# Nanobody swaps against a DUF6916 domain-containing protein

The target was a DUF6916 domain-containing protein from Methylobacterium.

Target sequence: MTLSLGTLSAALFSPLVGEECRLGSPDHTAVAVTLAQCREYPRSTIPGSARTAFSLIFTCPEDTVGGFTGGPCVLTHPTLAEIEPFHVERILAVGYPAGTVALQALFN

Starting nanobody, numbered sequentially along the chain: QVQLQESGGGLVQAGGSLRLSCAVSGIIVSGSPTYWYRQAPGKQRELVAIITRRGDPFYADSAKGRFTISRDNTKNTVYLQMDNLKPEDTAVYYCNAFHVHEFYWGQGTQVTVSS

Backbone model:
Amino acid sequence: MTLSLGTLSAALFSPLVGEECRLGSPDHTAVAVTLAQCREYPRSTIPGSARTAFSLIFTCPEDTVGGFTGGPCVLTHPTLAEIEPFHVERILAVGYPAGTVALQALFN
Amino acid sequence: QVQLQESGGGLVQAGGSLRLSCAVSGIIVSGSPTYWYRQAPGKQRELVAIITRRGDPFYADSAKGRFTISRDNTKNTVYLQMDNLKPEDTAVYYCNAFHVHEFYWGQGTQVTVSS
């Protein structure tokens, strides 16, 4: 069963913070990343939403993703059900060690 | 204060076109990604289009080939050009930005496509 993006919540991911996941495009080889952060934004969640807005930050060594800057990605982990592809964007790696790539997914 | 204000919605016949605008104040629009979402009554909010900080567009499958997202940095505004509209495009359309660890939403603009 494939989970749709509108039904995801931070609770699905918060137990996985610190764990290795695989992140890739639908047709390309997945690469190892760490789920570094899962953060909720209750004050900026649109009223009436069934889901509290949240973000995920993935990290990996600089060599891992080449020139990737953003696009649809597929996240996998042995404990997760299949999830629809979602947009991931490379961001500045503020607060992470030198040589780290930070990748952000937003669920609003 | 960050504010997003959508406009350009309305009633249009199937096959027609609309151009939505998202006027942004309080942040520089090219400093963060901007999203268009839509929500029909009784349905989950769904992504329509993204324009990245660099200006690269991405589209949901339902929007590809019919909708175009763009940005005018001098007016601090993001646009969604919607062509060949279908009744299933009827929804409230929202722009959304994420900046400095917060989401910012507009109030939404209604698009109604009659058959």
């Amino acid at each position: 069963m494939t989970l749709s993006l509108g039904t995801l919540s931070a609770a699905l991911f918060s137990p996985l913070v610190g764990e290795e996941c695989r992140l890739g495009s639908p047709d390309h080889t997945a690469v190892a990343v760490t789920l570094a952060q899962c953060r909720e934004y209750p004050r900026s969640t649109i009223p009436g939403s069934a889901r509290t807005a949240f973000s995920l930050i993935f990290t990996c060594p600089e060599d891992t993703v080449g020139g990737f800057t953003g696009g649809p990605c597929v996240l996998t982990h042995p404990t997760l059900a299949e999830i629809e592809p979602f947009h991931v964007e490379r961001i500045l790696a503020v607060g992470y060690p030198a040589g780290t790539v930070a990748l952000q997914a937003l669920f609003n | 204060q960050v504010q997003l204000q959508e406009s350009g919605g309305g009633l249009v016949q199937a096959g027609g076109s609309l151009r939505l605008s998202c006027a942004v104040s309080g942040i520089i629009v090219s400093g963060s990604p901007t999203y268009w979402y839509r929500q029909a009554p009784g349905k989950q909010r769904e992504l329509v289009a993204i324009i990245t900080r660099r200006g690269d567009p991405f589209y949901a499958d339902s929007a590809k080939g019919r909708f175009t997202i763009s940005r005018d940095n001098t007016k601090n505004t993001v646009y969604l050009q919607m062509d060949n509209l279908k009744p299933e495009d009827t929804a409230v359309y929202y722009c959304n930005a994420f900046h400095v660890h917060e989401f910012y939403w507009g109030q939404g603009t209604q698009v109604t496509v009659s058959s």

All structures and outcomes were computed rather than measured, with each effect drawn from a comparison of predicted interfaces.

## Step 1: P33L+T52M+F103Y

P33L+T52M+F103Y, one swap in each of the binder's CDR loops, decreased predicted affinity relative to the starting design. Originally, binder Pro33 and Thr52 lay against target Glu89, while binder Phe103 sat among target Tyr41, Ser44, Ala53, Phe54, Leu106 and Asn108. The variant could not be placed reliably, so its contacts were unknown. The starting design remained the template, the best design so far and the basis for further swaps.

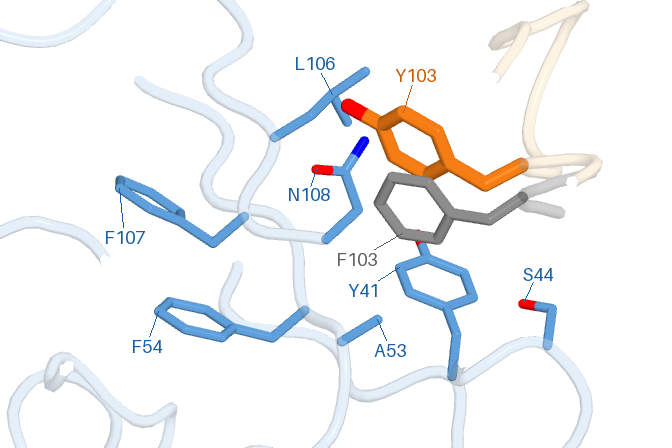
F103Y laid onto the earlier design's pose, with the old side chain gray, the new one orange and target residues, including Tyr41, Phe54 and Leu106, blue. Throughout, dashed lines are the polar contacts of just the one model drawn; the text counts only contacts that most of the models share.

## Step 2: R54E

Predicted affinity decreased with R54E in CDR2. Binder Arg54 had rested against target Thr69, and the glutamate variant had no dependable binding position. The charge reversal may have been unfavorable because this loop also faced the acidic target Glu89.

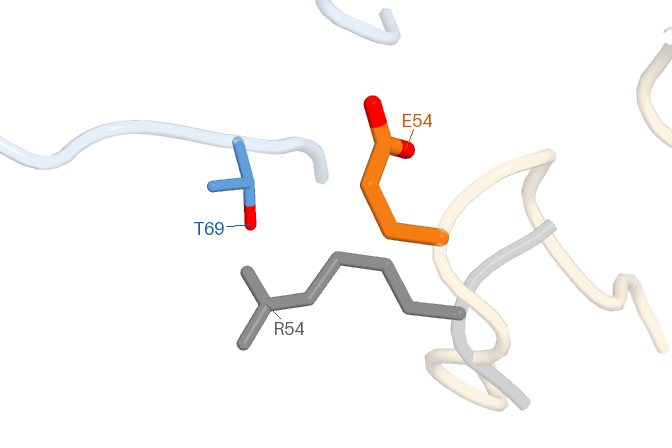
R54E beside target Thr69.

## Step 3: Y35L+R54K+F58Y

Y35L+R54K+F58Y lowered predicted affinity. In the template, Tyr35 of CDR1 touched target Leu106, Arg54 of CDR2 met target Thr69, and binder Phe58 covered target Gly70, Gly71, Pro72 and His87. The new complex was too uncertain to interpret. Only Y35L removed a ring, but its effect could not be separated from those of the more conservative swaps.

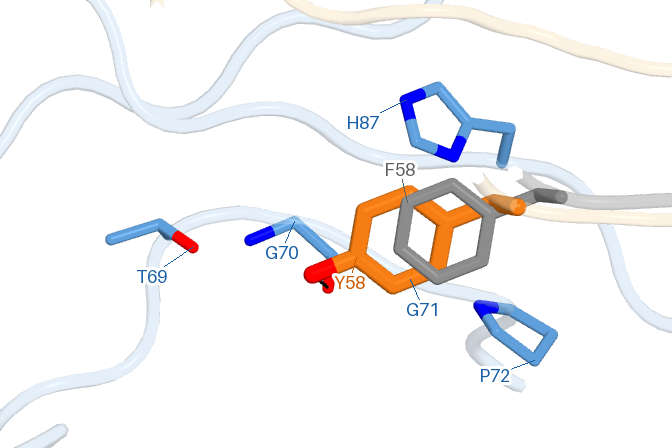
F58Y with target Thr69, Gly70, Gly71, Pro72 and His87.

## Step 4: H101D

H101D in CDR3 increased predicted affinity. Binder His101 had simply leaned on target Arg39, whereas Asp101 formed a salt bridge with it and also touched target Tyr41. Pairing a carboxylate with the positive arginine probably accounted for the gain.

Elsewhere, binder Arg53 gained a salt bridge to target Glu89 and a hydrogen bond to target Gln104, and binder Asn96 settled against target Asn108. Binder Pro33 drew away from target Glu89, and binder Glu102 lost its hydrogen bond to target Ser44. This variant became the template.

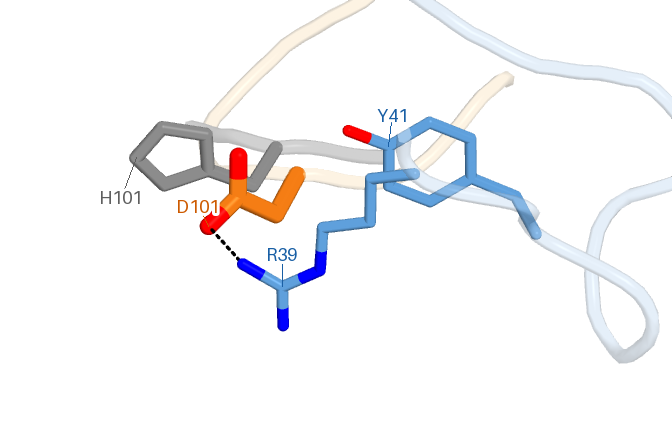
H101D with target Arg39 and Tyr41.

## Step 5: P33G+T52D+F58R

With P33G+T52D+F58R, predicted affinity decreased sharply. Binder Pro33 had only grazed the target, but Thr52 had contacted target Glu89 and Phe58 had covered the patch around target Pro72. No trustworthy arrangement emerged for the variant. A looser CDR1 backbone or either new charge in CDR2 could have contributed.

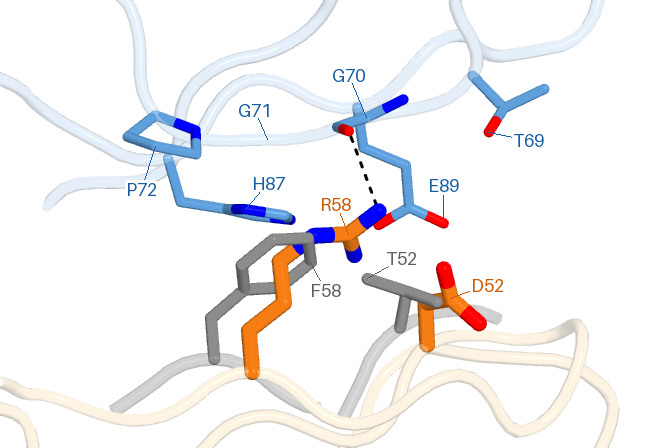
F58R and T52D near target Gly70, Pro72, His87 and Glu89.

## Step 6: R54Y+D56H+F103L

R54Y+D56H+F103L produced a large decrease in predicted affinity. Binder Arg54 and, marginally, Asp56 had touched target Thr69, and the contacts of their replacements were unresolved. Leucine at binder position 103 may have filled the site between target Tyr41 and Leu106 less well than a flat ring, although CDR2 lost two charged side chains at the same time.

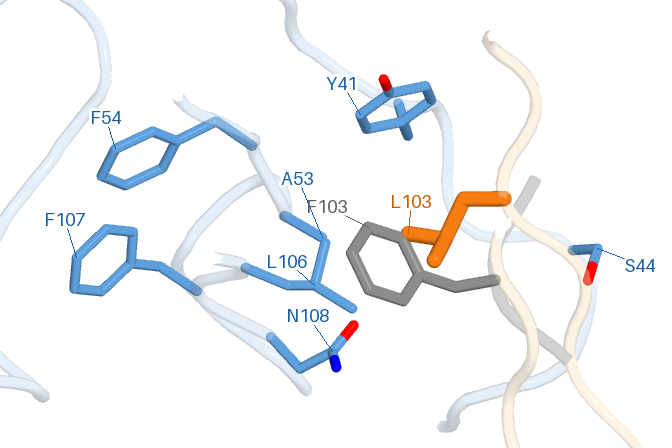
F103L among target residues including Tyr41, Ala53 and Leu106.

## Step 7: R54L+F58Y+F103Y

After R54L+F58Y+F103Y, predicted affinity fell steeply. The swaps removed the binder's positive charge beside target Thr69 and added hydroxyls to the rings facing target Pro72 and Leu106. Burying a hydroxyl without a partner is generally costly, but the variant's position was too doubtful to show whether that had happened.

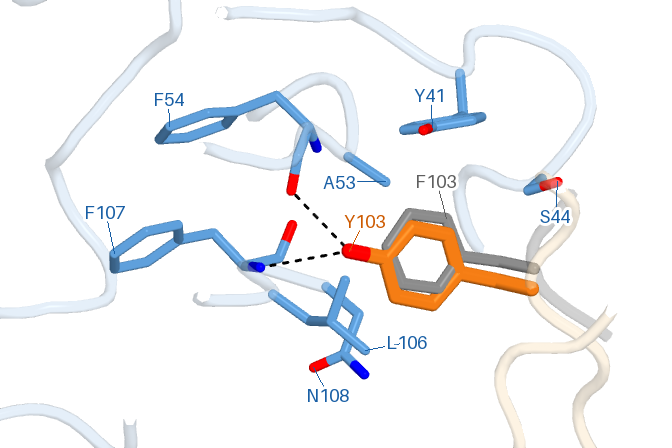
F103Y with target Tyr41, Ser44, Leu106 and their neighbors.

## Step 8: D56R

The CDR2 swap D56R decreased predicted affinity. Binder Asp56 had brushed target Thr69, and Arg56 made similarly faint contact with target Asp27 and Gly70, forming no salt bridge. Binder Pro33 returned to target Glu89, but binder Arg53 lost its hydrogen bond to target Gln104. In this setting, the arginine apparently offered too little to offset that loss.

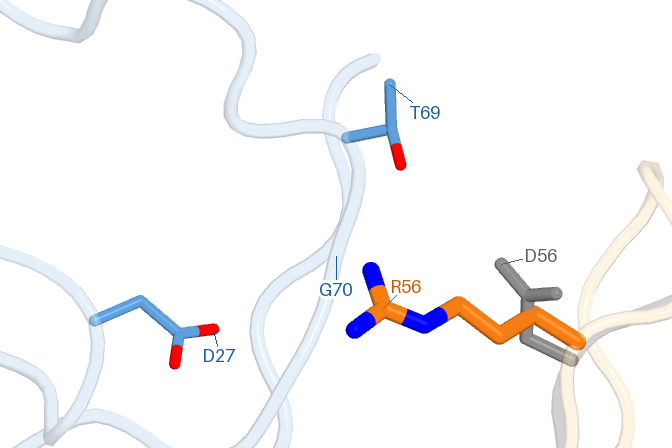
D56R with target Asp27, Thr69 and Gly70.

## Step 9: R54S+F58L+F103Y

Predicted affinity decreased greatly with R54S+F58L+F103Y. The binder side chains that had met target Thr69 and Pro72 became smaller, and the ring beside target Leu106 became more polar. No credible complex was obtained. The result resembled step 7, which also combined F103Y with the loss of Arg54, but neither step isolated a cause.

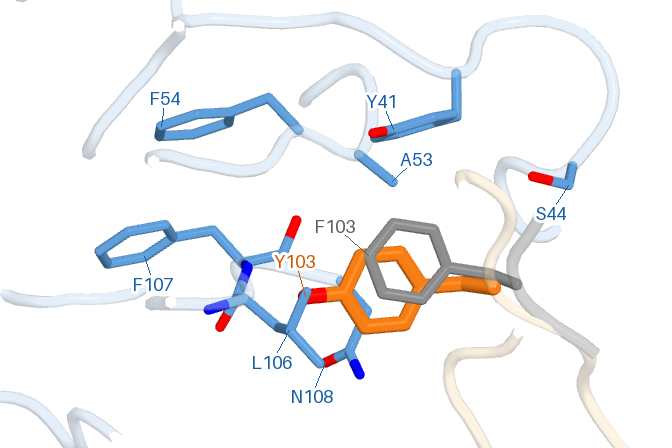
F103Y laid onto the earlier design's pose, near target Tyr41, Phe54 and Leu106.

## Step 10: T52D+F58Y+V100A

T52D+F58Y+V100A raised predicted affinity. Binder Tyr58 kept the ring's contacts with target Gly70, Gly71, Pro72 and His87 and added a hydrogen bond to the Gly70 backbone. Binder Asp52 stayed against target Glu89 despite their like charges, and position 100 in CDR3 had no persistent contact before or after.

The added hydrogen bond was a plausible source of the increase, though none of these swaps was tested alone. All three joined H101D in the template.

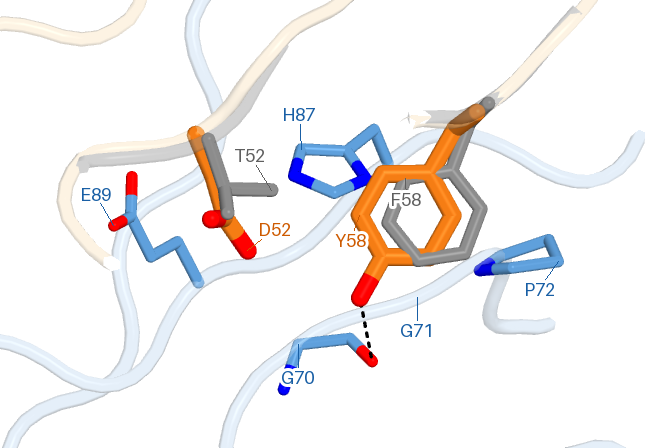
F58Y and T52D with target Gly70, Gly71, Pro72, His87 and Glu89.

## Step 11: Y35F+Y58S+F103V

Y35F+Y58S+F103V decreased predicted affinity substantially. The binder lost the hydroxyl of Tyr35 near target Leu106, the ring over target Pro72 and His87, and the ring between target Tyr41 and Leu106. Serine and valine were probably too short to cover the same surfaces, although the variant's placement was too uncertain to confirm this.

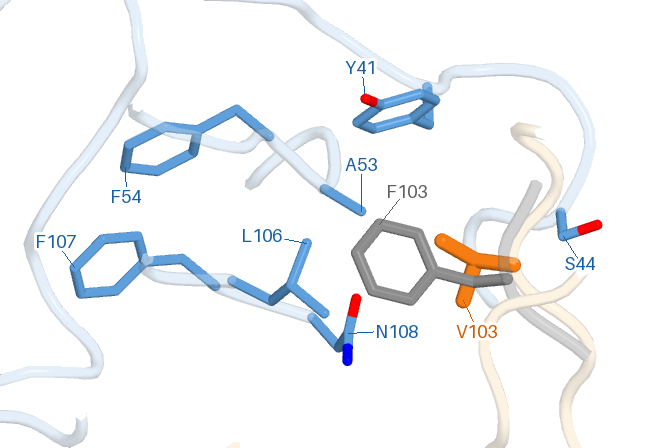
F103V near target Tyr41, Ala53, Leu106 and Asn108.

## Step 12: Y35V+I50V+Y58L

Y35V+I50V+Y58L led to a large drop in predicted affinity. Binder Val35 no longer reached target Leu106, while Val50 in CDR2 still touched target His87. Binder Leu58 retained target Gly71, Pro72 and His87 but lost Gly70 and its hydrogen bond.

Binder Asp52 also left target Glu89, and binder Arg53 lost its bond to target Gln104. A new hydrogen bond from binder Arg54 to target Thr69 seemingly could not make up for the thinner interface.

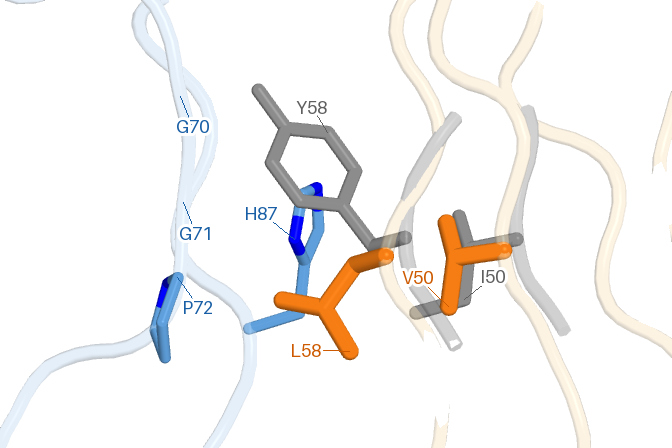
Y58L and I50V with target Gly70, Gly71, Pro72 and His87.

## Step 13: Y58N

Y58N left predicted affinity essentially unchanged. Binder Asn58 kept contact with target Pro72 and His87 but gave up Gly70 and Gly71, including the backbone hydrogen bond. Binder Asp52 gained a hydrogen bond to target His87, which may have compensated. A ring thus appeared dispensable here, though the template kept Tyr58.

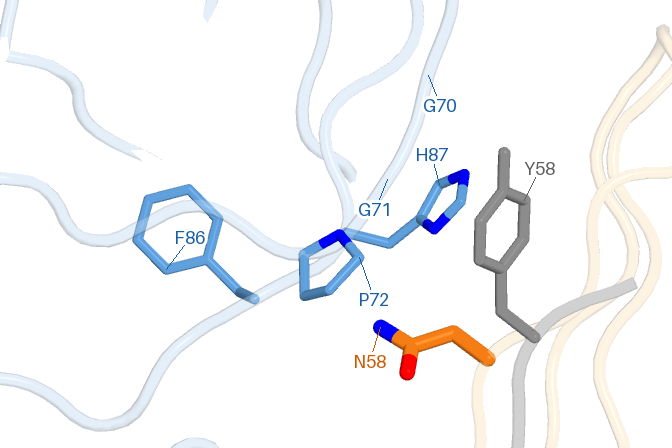
Y58N with target Gly70, Gly71, Pro72, Phe86 and His87.

## Step 14: Y35S+R54G+F103P

Under Y35S+R54G+F103P, predicted affinity decreased sharply. Binder Tyr35 and Arg54 had contacted target Leu106 and Thr69, respectively, and binder Phe103 had supplied both its ring and a backbone hydrogen bond to target Ser44. Proline lacks an amide hydrogen and might have disrupted that bond, but no reliable binding geometry was available to check.

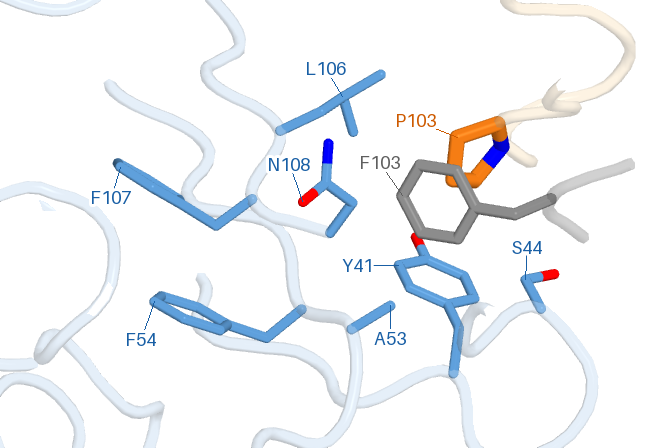
F103P near target Tyr41, Ser44, Leu106 and Asn108.

## Step 15: P57G+H99G+A100G

P57G+H99G+A100G, in CDR2 and CDR3, reduced predicted affinity. None of these positions engaged the target consistently in either design. Binder Arg45 replaced binder Tyr94 against target Ile46, and binder Arg54 gained a hydrogen bond to target Thr69. These contacts did not explain the decrease; the glycines may have made the loops more costly to order on binding.

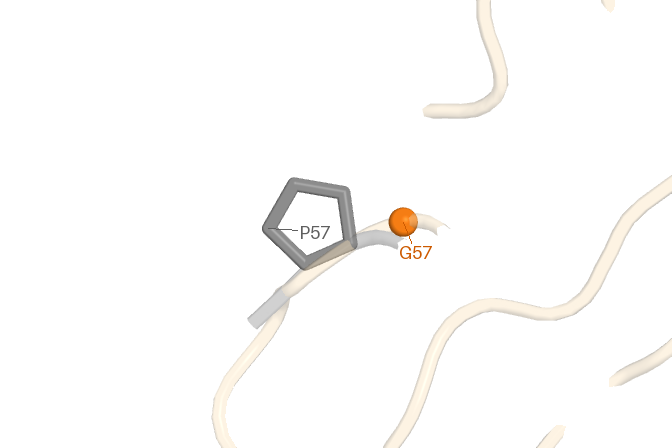
P57G, with no target residue close enough to be drawn.

## Step 16: F98W

Predicted affinity decreased when F98W was introduced in CDR3. Binder Trp98 lay against target Tyr41 and Leu106 just as Phe98 had, so the contacts offered no explanation. The larger ring found no new partner and may have fitted less comfortably.

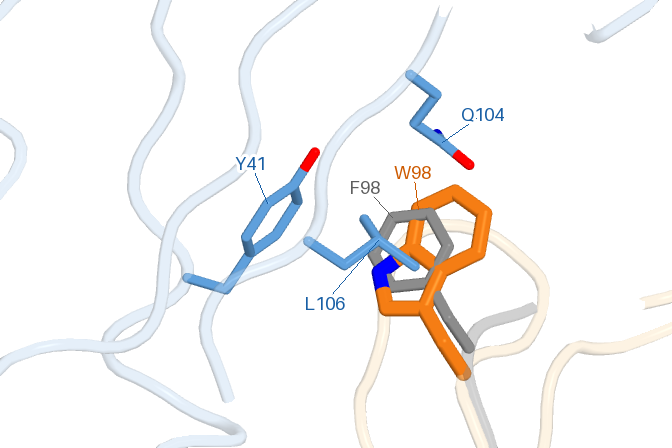
F98W with target Tyr41, Gln104 and Leu106.

## Step 17: T34V+D56R+N96G

With T34V+D56R+N96G, predicted affinity increased. Where binder Asp56 had only skimmed target Thr69, Arg56 hydrogen-bonded to it and to the backbone of target Gly70. Position 34 in CDR1 remained without lasting contact, and Gly96 in CDR3 gave up the asparagine's hydrogen bond and packing with target Asn108.

Binder Asp52 gained a hydrogen bond to target His87, binder Pro33 met target Leu106, and binder Arg45 took over from Tyr94 at target Ile46. Binder Tyr58 lost its bond to target Gly70 and its contact with Gly71.

Because D56R alone had been unfavorable in step 8, any benefit from it presumably depended on the accompanying swaps or those of step 10. The variant became the template.

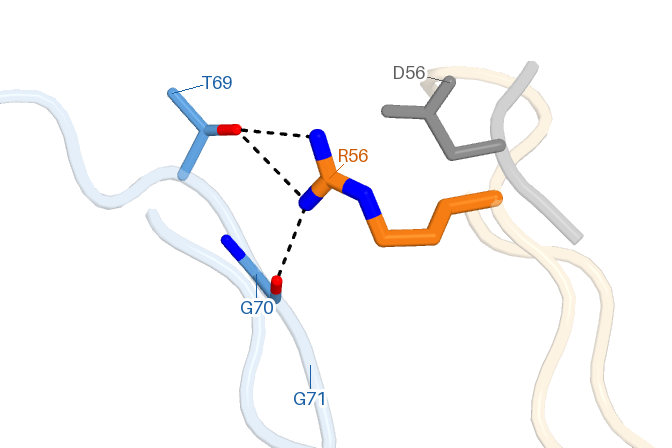
D56R with target Thr69, Gly70 and Gly71.

## Step 18: R54S+Y58V+F98N

R54S+Y58V+F98N greatly decreased predicted affinity. In this template, binder Arg54 touched target Thr69, formed a salt bridge with target Glu89 and hydrogen-bonded to the backbone of target Arg90. Binder Tyr58 lay on target Pro72 and His87 and bonded to the Pro85 backbone, while binder Phe98 met target Tyr41 and Leu106. The variant could not be positioned with confidence, but its shorter side chains were unlikely to preserve all these interactions.

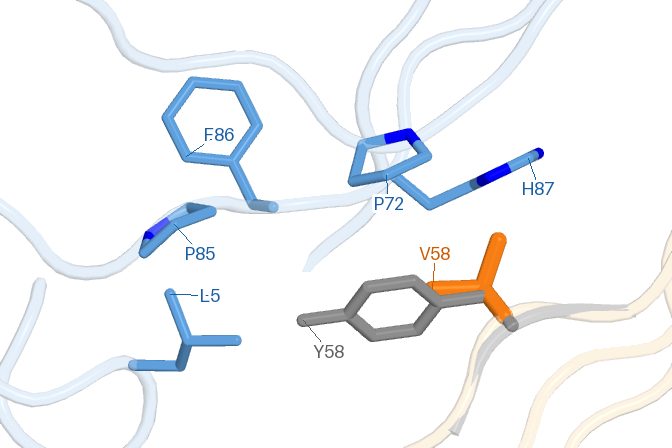
Y58V laid onto the earlier design's pose, with target Leu5, Pro72, Pro85, Phe86 and His87.

## T34V+T52D+D56R+F58Y+N96G+V100A+H101D

The best design came from step 17 and carried the swaps of steps 4, 10 and 17. Its predicted affinity was far higher than that of the starting design, and its interface was modelled with confidence.

Final sequence: QVQLQESGGGLVQAGGSLRLSCAVSGIIVSGSPVYWYRQAPGKQRELVAIIDRRGRPYYADSAKGRFTISRDNTKNTVYLQMDNLKPEDTAVYYCGAFHADEFYWGQGTQVTVSS

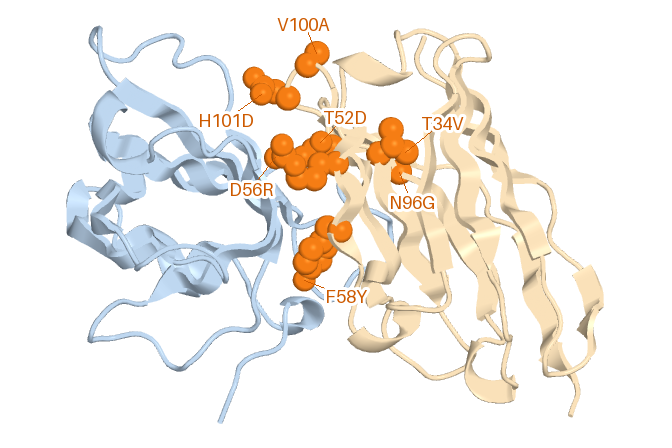
The whole final complex, with the target pale blue, the binder pale orange and side chains that differ from the start as orange spheres.

## What the predictions favored

In CDR3, the predictions favored aspartate at position 101 opposite target Arg39, the only gain traced to a single swap. They also favored phenylalanines at binder positions 98 and 103 against target Tyr41 and Leu106. Every variant that replaced Phe103 or the CDR1 residue Tyr35 lost predicted affinity, although neither was changed alone.

In CDR2, they favored keeping Arg54, which joined the unaltered Arg53 in pairing with target Glu89. Binder position 58 suited tyrosine over target Pro72 and His87, with asparagine about equal when tested. Binder Asp52 and Arg56 supplied hydrogen bonds to target His87 and Thr69, respectively, but were favored only in particular combinations. Framework residues Tyr37, Arg45 and Trp105, never varied, completed the interface around target Ile46 and Asn108.

The predictions argued against an acid at binder position 54, tryptophan at 98, several new loop glycines at once, and shrinking several contact side chains together.